Client: The target is a putative transcriptional regulator from Natrialbaceae.

Target sequence: MTATECGCGCDEPEVAYYDPLVDTLGILANKYALETISVIDAHGPMRFATLETHLPDASSSTLSSRLHELVDDGLATRTQYDEIPPRVEYELTERGHELRAALEPILEWSSAQEIPAD

Starting minibinder: SRREERRAALRAFIPILVRTLRFKRSERGRGDPERIAELKRLLRERGSRVNRLIPESVVEEFVDALVEFLDRLQ

This is the structural model for those sequences.
């Protein structure tokens, strides 16, 4: 099949019902999604400020959205500790770690030495 | 920068991957070699048109790892 896919009616049967896993993979196309997963993998359990420190060019609202998407899809957990003041931490789930491992080939390529800045 | 170019290429490739996986999800369940080979062919064709920077070997390793990940979620 060519790269062109039209939205005509004969193609509608190939559009699957909602599947959280497929939608989870779709969020990987969002800006900073791959970077967010990588930071949580390397530094989790971690606070939101840790994510901001590693991704300073991203707005707080964008990073919050990325975390929310990962938690909703079961790739990360958000844990609030009943302290004064409250502490919130994020960590990859087992499924999140498995996805991160599957991403390794493409992430290694994107950070290869041929890139002037790491 | 080149890092930004690689990230932009990856962002362009991911939607193609997701669309291709959605097409094959109704047939998922097992790692049928013919279906996996077809998926790899489609990704190479679409990836080469959208992004010539991703080496074919990297695409193939990524697809293999991703299929294994999806198979383990059953």
């Amino acid at each position: 099949m060519t790269a062109t896919e039209c939205g005509c009616g004969c193609d509608e049967p190939e559009v699957a019902y909602y599947d959280p896993l497929v939608d989870t993979l779709g969020i990987l196309a969002n800006k900073y999604a791959l970077e967010t997963i990588s930071v949580i993998d390397a530094h989790g359990p971690m606070r939101f400020a840790t994510l901001e420190t590693h991704l300073p060019d991203a707005s707080s609202s964008t990073l919050s959205s990325r975390l929310h998407e990962l938690v909703d899809d079961g790739l990360a957990t958000r844990t609030q500790y009943d302290e004064i003041p409250p502490r919130v931490e994020y960590e990859l789930t087992e499924r999140g770690h498995e996805l991160r491992a599957a991403l390794e080939p493409i992430l290694e390529w994107s950070s290869a030495q041929e890139i002037p800045a790491d | 920068s080149r890092r930004e170019e690689r990230r932009a290429a990856l962002r362009a490739f991911i939607p193609i991957l997701v669309r291709t996986l959605r097409f094959k999800r109704s047939e998922r369940g097992r790692g049928d070699p013919e279906r996996i080979a077809e998926l790899k062919r489609l990704l190479r064709e679409r990836g080469s048109r959208v992004n010539r920077l991703i080496p074919e070997s990297v695409v193939e390793e990524f697809v293999d790892a991703l299929v294994e990940f999806l198979d383990r979620l059953q």

Consultant: All the structures and binding effects here come from computation rather than measurement.

Client: What does the first step, R6->H in the binder, do?

Consultant: Computed binding goes down. R6, in helix 1, rests against target W109 and S110 and hydrogen-bonds to the W109 backbone. The variant has no reliable placement, so I can only infer that histidine is too short to do the same.

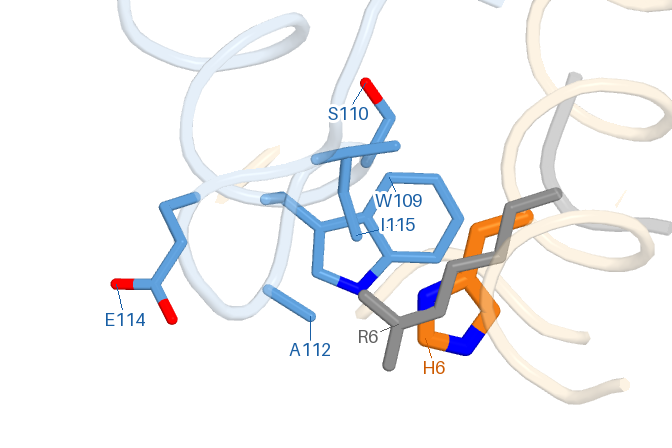
R6->H near target W109 and S110, with the old side chain gray, the new one orange and target residues blue. In every panel, a dashed line is a polar contact in that particular model; the text counts only contacts that most of the models share.

Client: And R6->M + P15->F?

Consultant: Predicted affinity is lower, again without a dependable structure. Methionine cannot donate arginine's hydrogen bond, and phenylalanine may crowd target A29, where the compact P15 of helix 1 sits. Either change could be responsible.

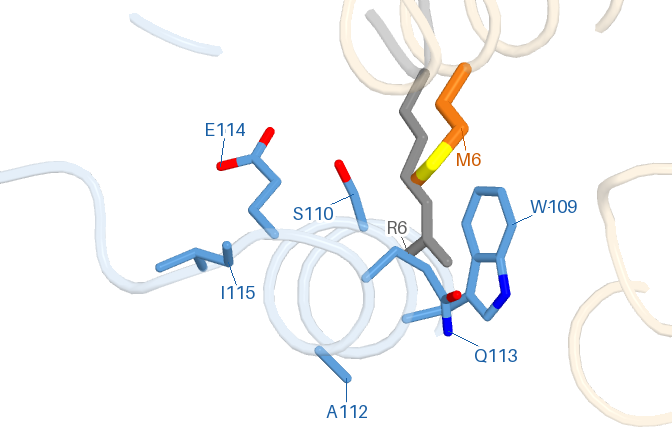
R6->M near target W109, S110 and A112.

Client: What about I54->F, in the loop before helix 3?

Consultant: It is inferior by the score. Isoleucine touches target W109, and phenylalanine reaches I106 too. However, the binder shifts: its L53 leaves target W109, and its F69 leaves target L21 and A102. Accommodating the ring seems to cost more than it brings.

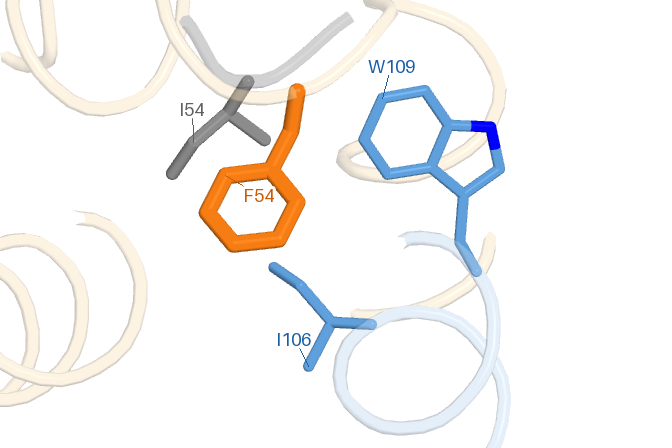
I54->F beside target I106 and W109.

Client: How does R22->I + R25->L fare?

Consultant: It is predicted to be tolerated, without gain, so the starting design remains the current lead. Both loop arginines touch target V22, and R22 forms a salt bridge with target D23. Isoleucine instead meets target V22 and L25, and leucine meets target L21. The binder moves and finds other salt bridges, and the exchanges apparently cancel.

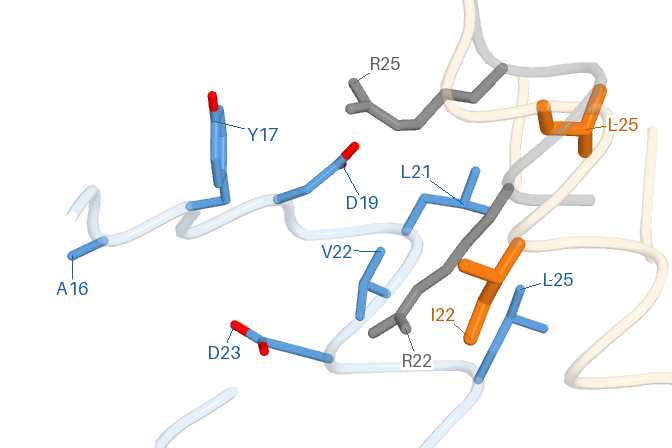
R22->I + R25->L near target L21, V22, D23 and L25.

Client: What happens with L21->M + P55->V?

Consultant: Computed binding drops sharply. In the binder's loops, L21 only grazes target L25, while P55 lies against target W109. The variant cannot be placed reliably; losing proline's rigidity might loosen that loop, but neither change is tested alone.

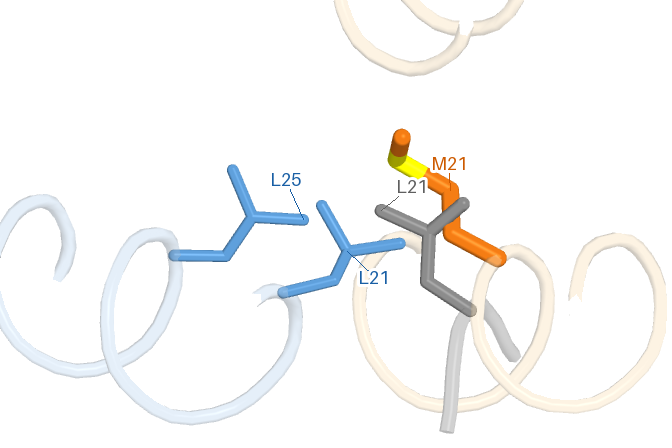
Binder L21->M near target L21 and L25.

Client: And L10->Y + L21->E?

Consultant: Predicted affinity is far lower, and the binding arrangement is uncertain. Binder L10, in helix 1, fits against target L34 and I106, where tyrosine may be too large. Glutamate could also hurt by bringing charge near the nonpolar target L25.

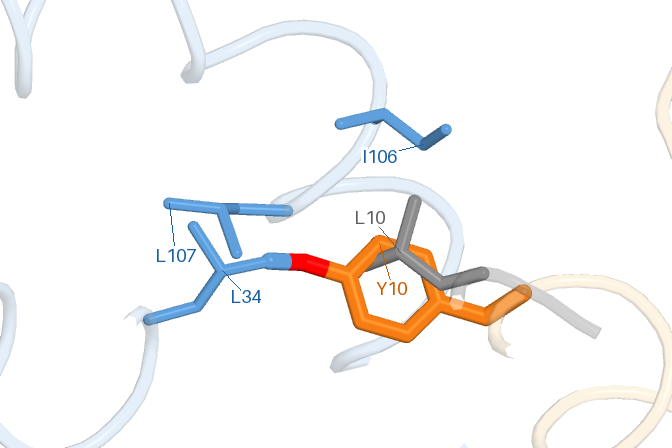
L10->Y among target L34, I106 and L107.

Client: What comes of R11->I + L66->H?

Consultant: The pair is predicted to be very damaging. Binder R11 merely brushes target A29 and K31, whereas L66, in helix 3, sits against target L25. Burying a polar histidine there is a plausible cause, though no trustworthy structure shows it.

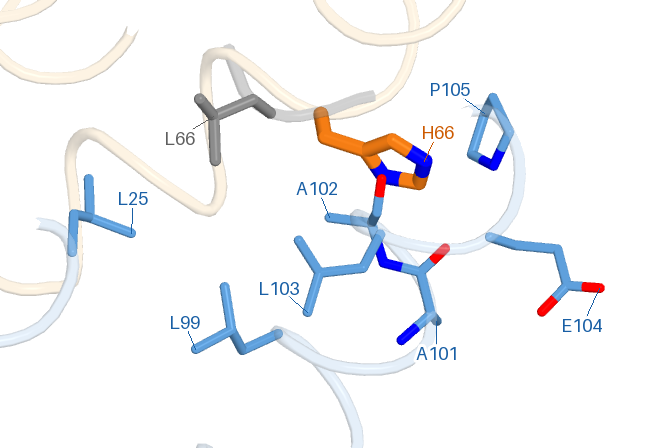
L66->H laid onto the earlier design's pose, near target L25, L99 and A102.

Client: How about G31->P + F69->Y?

Consultant: Computed binding goes up greatly, and this becomes the current lead. Loop residue G31 has no steady partner, but proline lies against target Y17 and Y18, a common pairing of proline with aromatic rings. In helix 3, tyrosine keeps phenylalanine's contacts with target L21, R95, E98 and L99, loses A102, and adds a hydrogen bond to R95. The binder also shifts, bringing its I14 and L17 onto target L25. Either change, or both, could drive the gain.

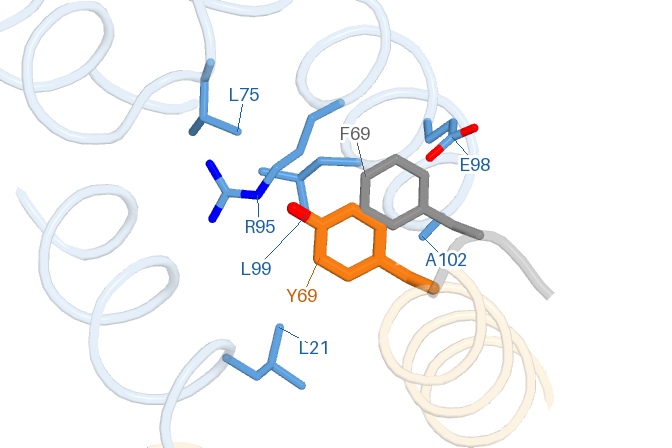
F69->Y among target L21, R95, E98 and L99.

Client: With those in place, what does I14->M do?

Consultant: Predicted affinity is higher, so methionine stays. From helix 1, isoleucine touches target L25 and A29, while methionine touches L28, A29 and L34. Its longer, unbranched side chain probably follows this hydrophobic surface more easily. As the only change, it takes the credit.

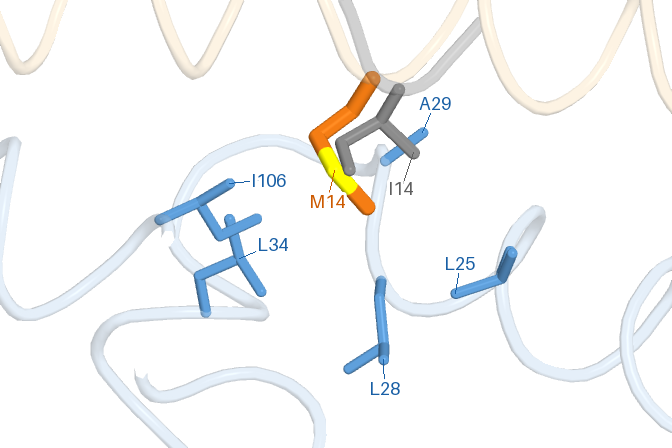
I14->M near target L25, L28, A29 and L34.

Client: And F62->L + A65->S, both in helix 3?

Consultant: Computed binding is about level, and neither is kept. Leucine retains target L103 and I106 but loses phenylalanine's contact with A102. Serine touches target A102, as alanine does, and adds a hydrogen bond to its backbone. The binder shifts, with gains and losses seemingly in balance.

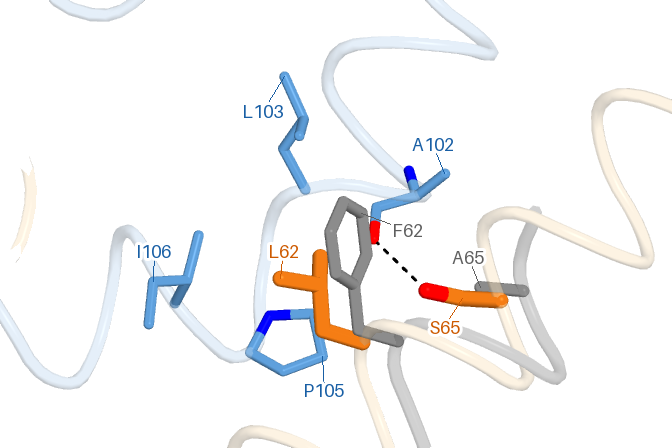
F62->L + A65->S beside target A102, L103 and I106.

Client: What is the result of V18->H + L70->R?

Consultant: It is superior by the score and becomes the current lead. In helix 1, histidine keeps valine's contacts with target L25 and G26, and also reaches V22, hydrogen-bonding to its backbone. In helix 3, arginine gives up leucine's contacts with target Y17, Y18 and P20, keeps L21, and forms a salt bridge with D19. Both combine packing with a specific polar partner, which may explain the gain, though their shares are unknown.

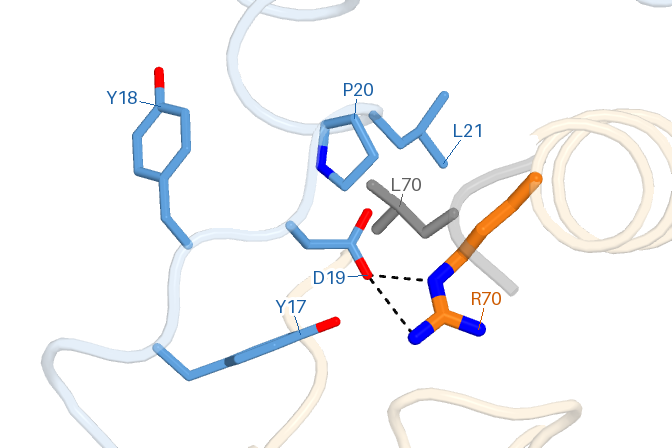
L70->R near target Y17, Y18, D19, P20 and L21.

Client: What about F62->L + Y69->R?

Consultant: Computed binding goes down. Leucine again loses target A102. Arginine touches that residue and pairs with target E98, but abandons tyrosine's packing against L21, R95 and L99. Since F62->L is tolerated alongside A65->S, I suspect the salt bridge cannot replace the ring at binder position 69, although serine may be compensating in that earlier pair.

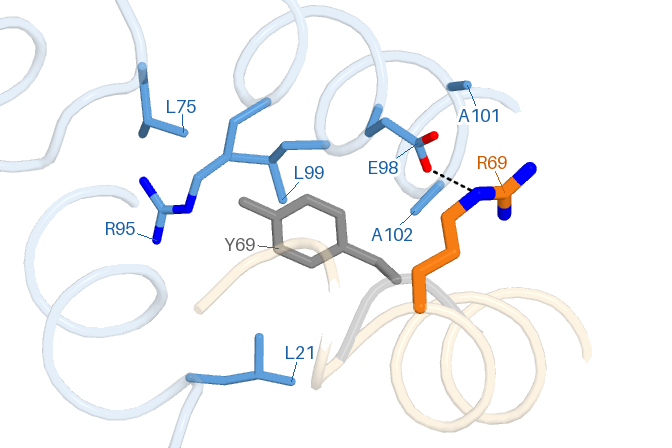
Y69->R near target L21, R95, E98 and A102.

Client: And R11->T alone?

Consultant: Predicted affinity is essentially unchanged. This helix 1 arginine only skims target K31, and threonine has no lasting contact. Binder R7 gains a salt bridge with target E35, to no evident benefit.

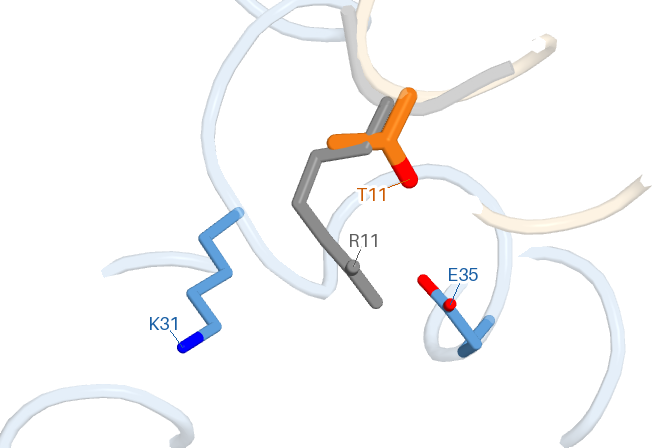
R11->T near target K31 and E35.

Client: What if the step is R11->T + K24->R?

Consultant: It ties with the current lead by the score. Threonine behaves as before. In the binder's loop, K24 grazes target E14 and Y17, and arginine grazes only Y17. Both positions look peripheral, and neither change is kept.

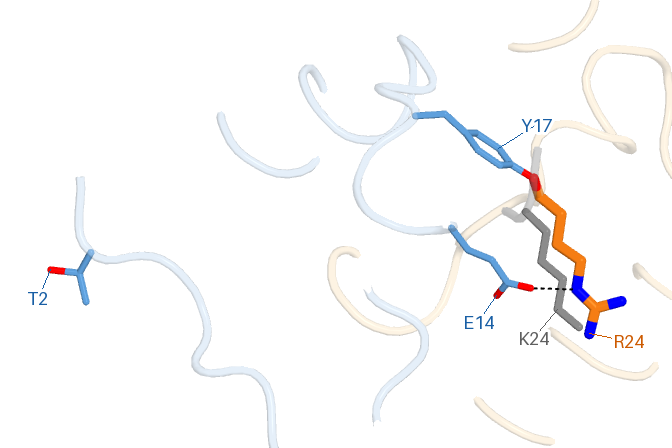
K24->R near target E14 and Y17.

Client: How does I54->V + D71->A compare?

Consultant: It is predicted to be tolerated, but is not carried forward. Valine loses isoleucine's contact with target I106 while holding W109, so this loop position seems to accept trimming better than the earlier enlargement. Binder position 71, in helix 3, has no stable partner either way.

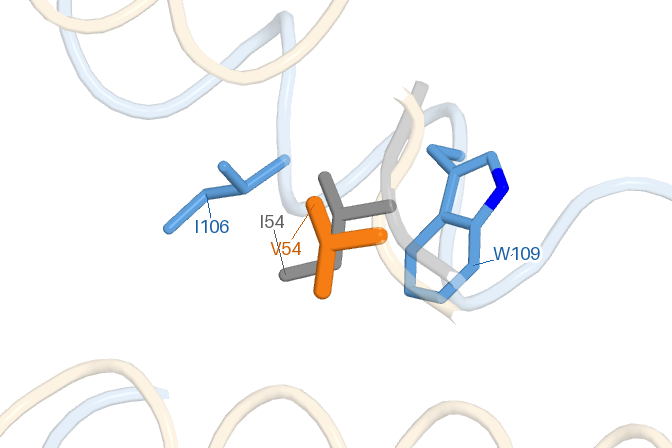
I54->V beside target I106 and W109.

Client: And L53->Q + L66->A?

Consultant: Predicted affinity is much lower. Binder L53 lies against target W109, and L66 against target L21 and L25; their replacements make only glancing contact. Binder I54 also loses target I106, and binder F62 loses target A102. Thinning two hydrophobic patches at once is the likely cause.

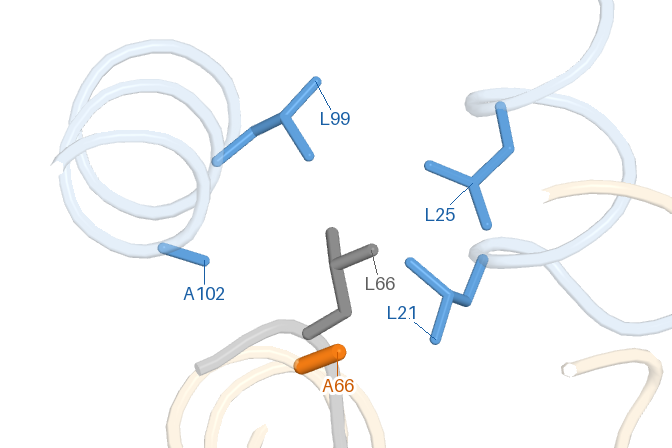
L66->A near target L21, L25 and A102.

Client: What does R3->H + R72->H give?

Consultant: Computed binding holds steady, and the current lead stands. In helix 1, R3 hardly reaches target S110 and Q113, whereas histidine hydrogen-bonds to the S110 backbone and touches S111. In helix 3, replacing R72 removes a salt bridge with target E98, perhaps offsetting that gain.

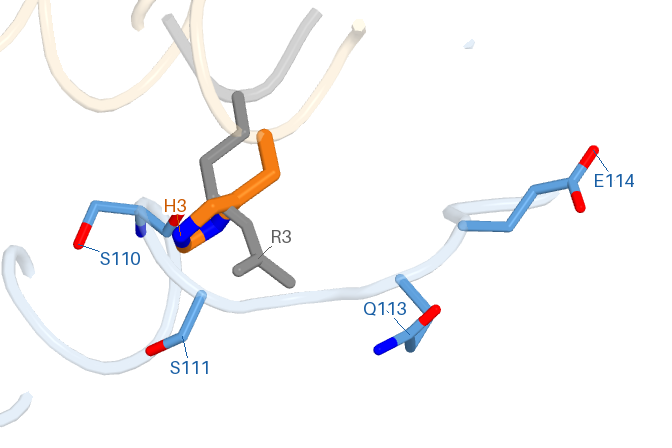
R3->H near target S110, S111 and Q113.

Client: And D32->S?

Consultant: It is equivalent by the score and is not adopted. Neither side chain engages the target steadily from this loop. Binder R25 loses its contact with target Y17, apparently at little cost.

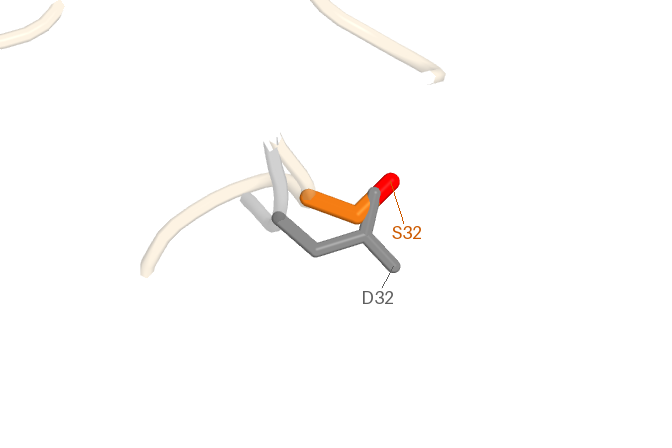
D32->S, with no target residue close enough to be drawn.

Client: What happens with R25->N + F62->P?

Consultant: Computed binding falls steeply, leaving no credible placement. Binder R25 normally touches target Y17, and F62 covers target A102, L103 and I106. Proline lacks the backbone hydrogen a helix needs, so disruption of helix 3 is the likelier explanation, though the loop change may contribute.

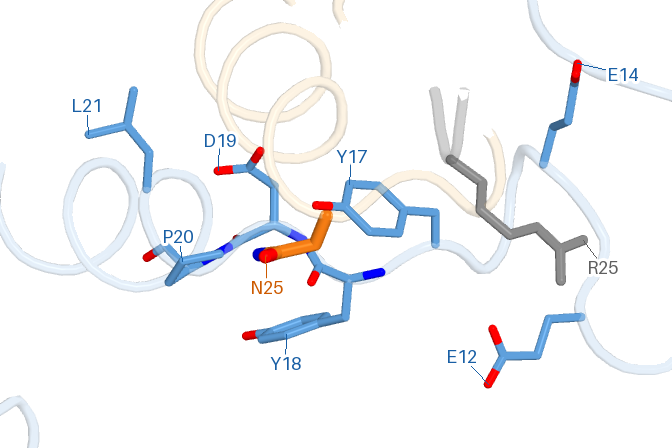
R25->N laid onto the earlier design's pose, near target Y17, Y18 and D19.

Client: Which design is best overall?

Consultant: The one carrying I14->M + V18->H + G31->P + F69->Y + L70->R. Its predicted affinity is far higher than the starting design's, and its interface is modelled with confidence.

Final sequence: SRREERRAALRAFMPILHRTLRFKRSERGRPDPERIAELKRLLRERGSRVNRLIPESVVEEFVDALVEYRDRLQ

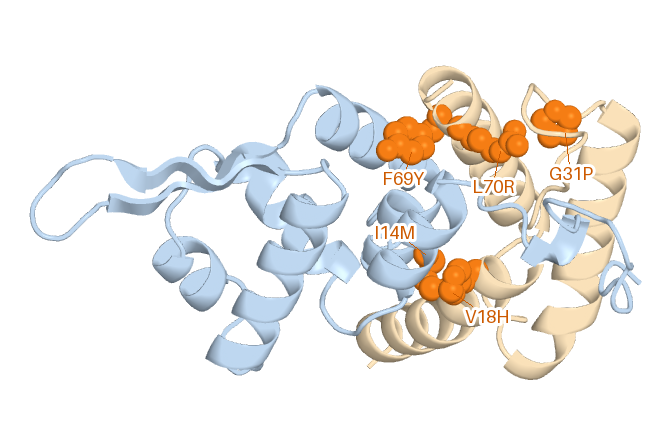
The final complex, with the target pale blue, the binder pale orange and side chains that differ from the start as orange spheres.

Client: So what does this target want from a binder?

Consultant: The predictions favor a well-fitted hydrophobic face with selected polar partners. In helix 1, that means flexible or moderately sized nonpolar side chains, L10 and M14, over target L28, A29, L34 and I106, with R6 and H18 hydrogen-bonding to the target backbone. Binder L53, I54, P55 and V58 supply nonpolar cover for target W109.

In helix 3, they favor substantial hydrophobic residues at 62 and 66, an aromatic at 69 against target L21, R95 and L99, and arginine at 70 beside target D19. Support for binder H18, P31, Y69 and R70 comes from paired changes, and neither P31's packing nor Y69's hydrogen bond persists among the final contacts. Binder positions 11, 24, 32 and 71 tolerate modest changes without gain.

The predictions disfavor histidine at binder position 6 and phenylalanine at 54. Less certainly, because the evidence is paired, they warn against bulk at 10, replacing P55, polar or small residues at 53 and 66, losing the ring at 69, and proline within helix 3.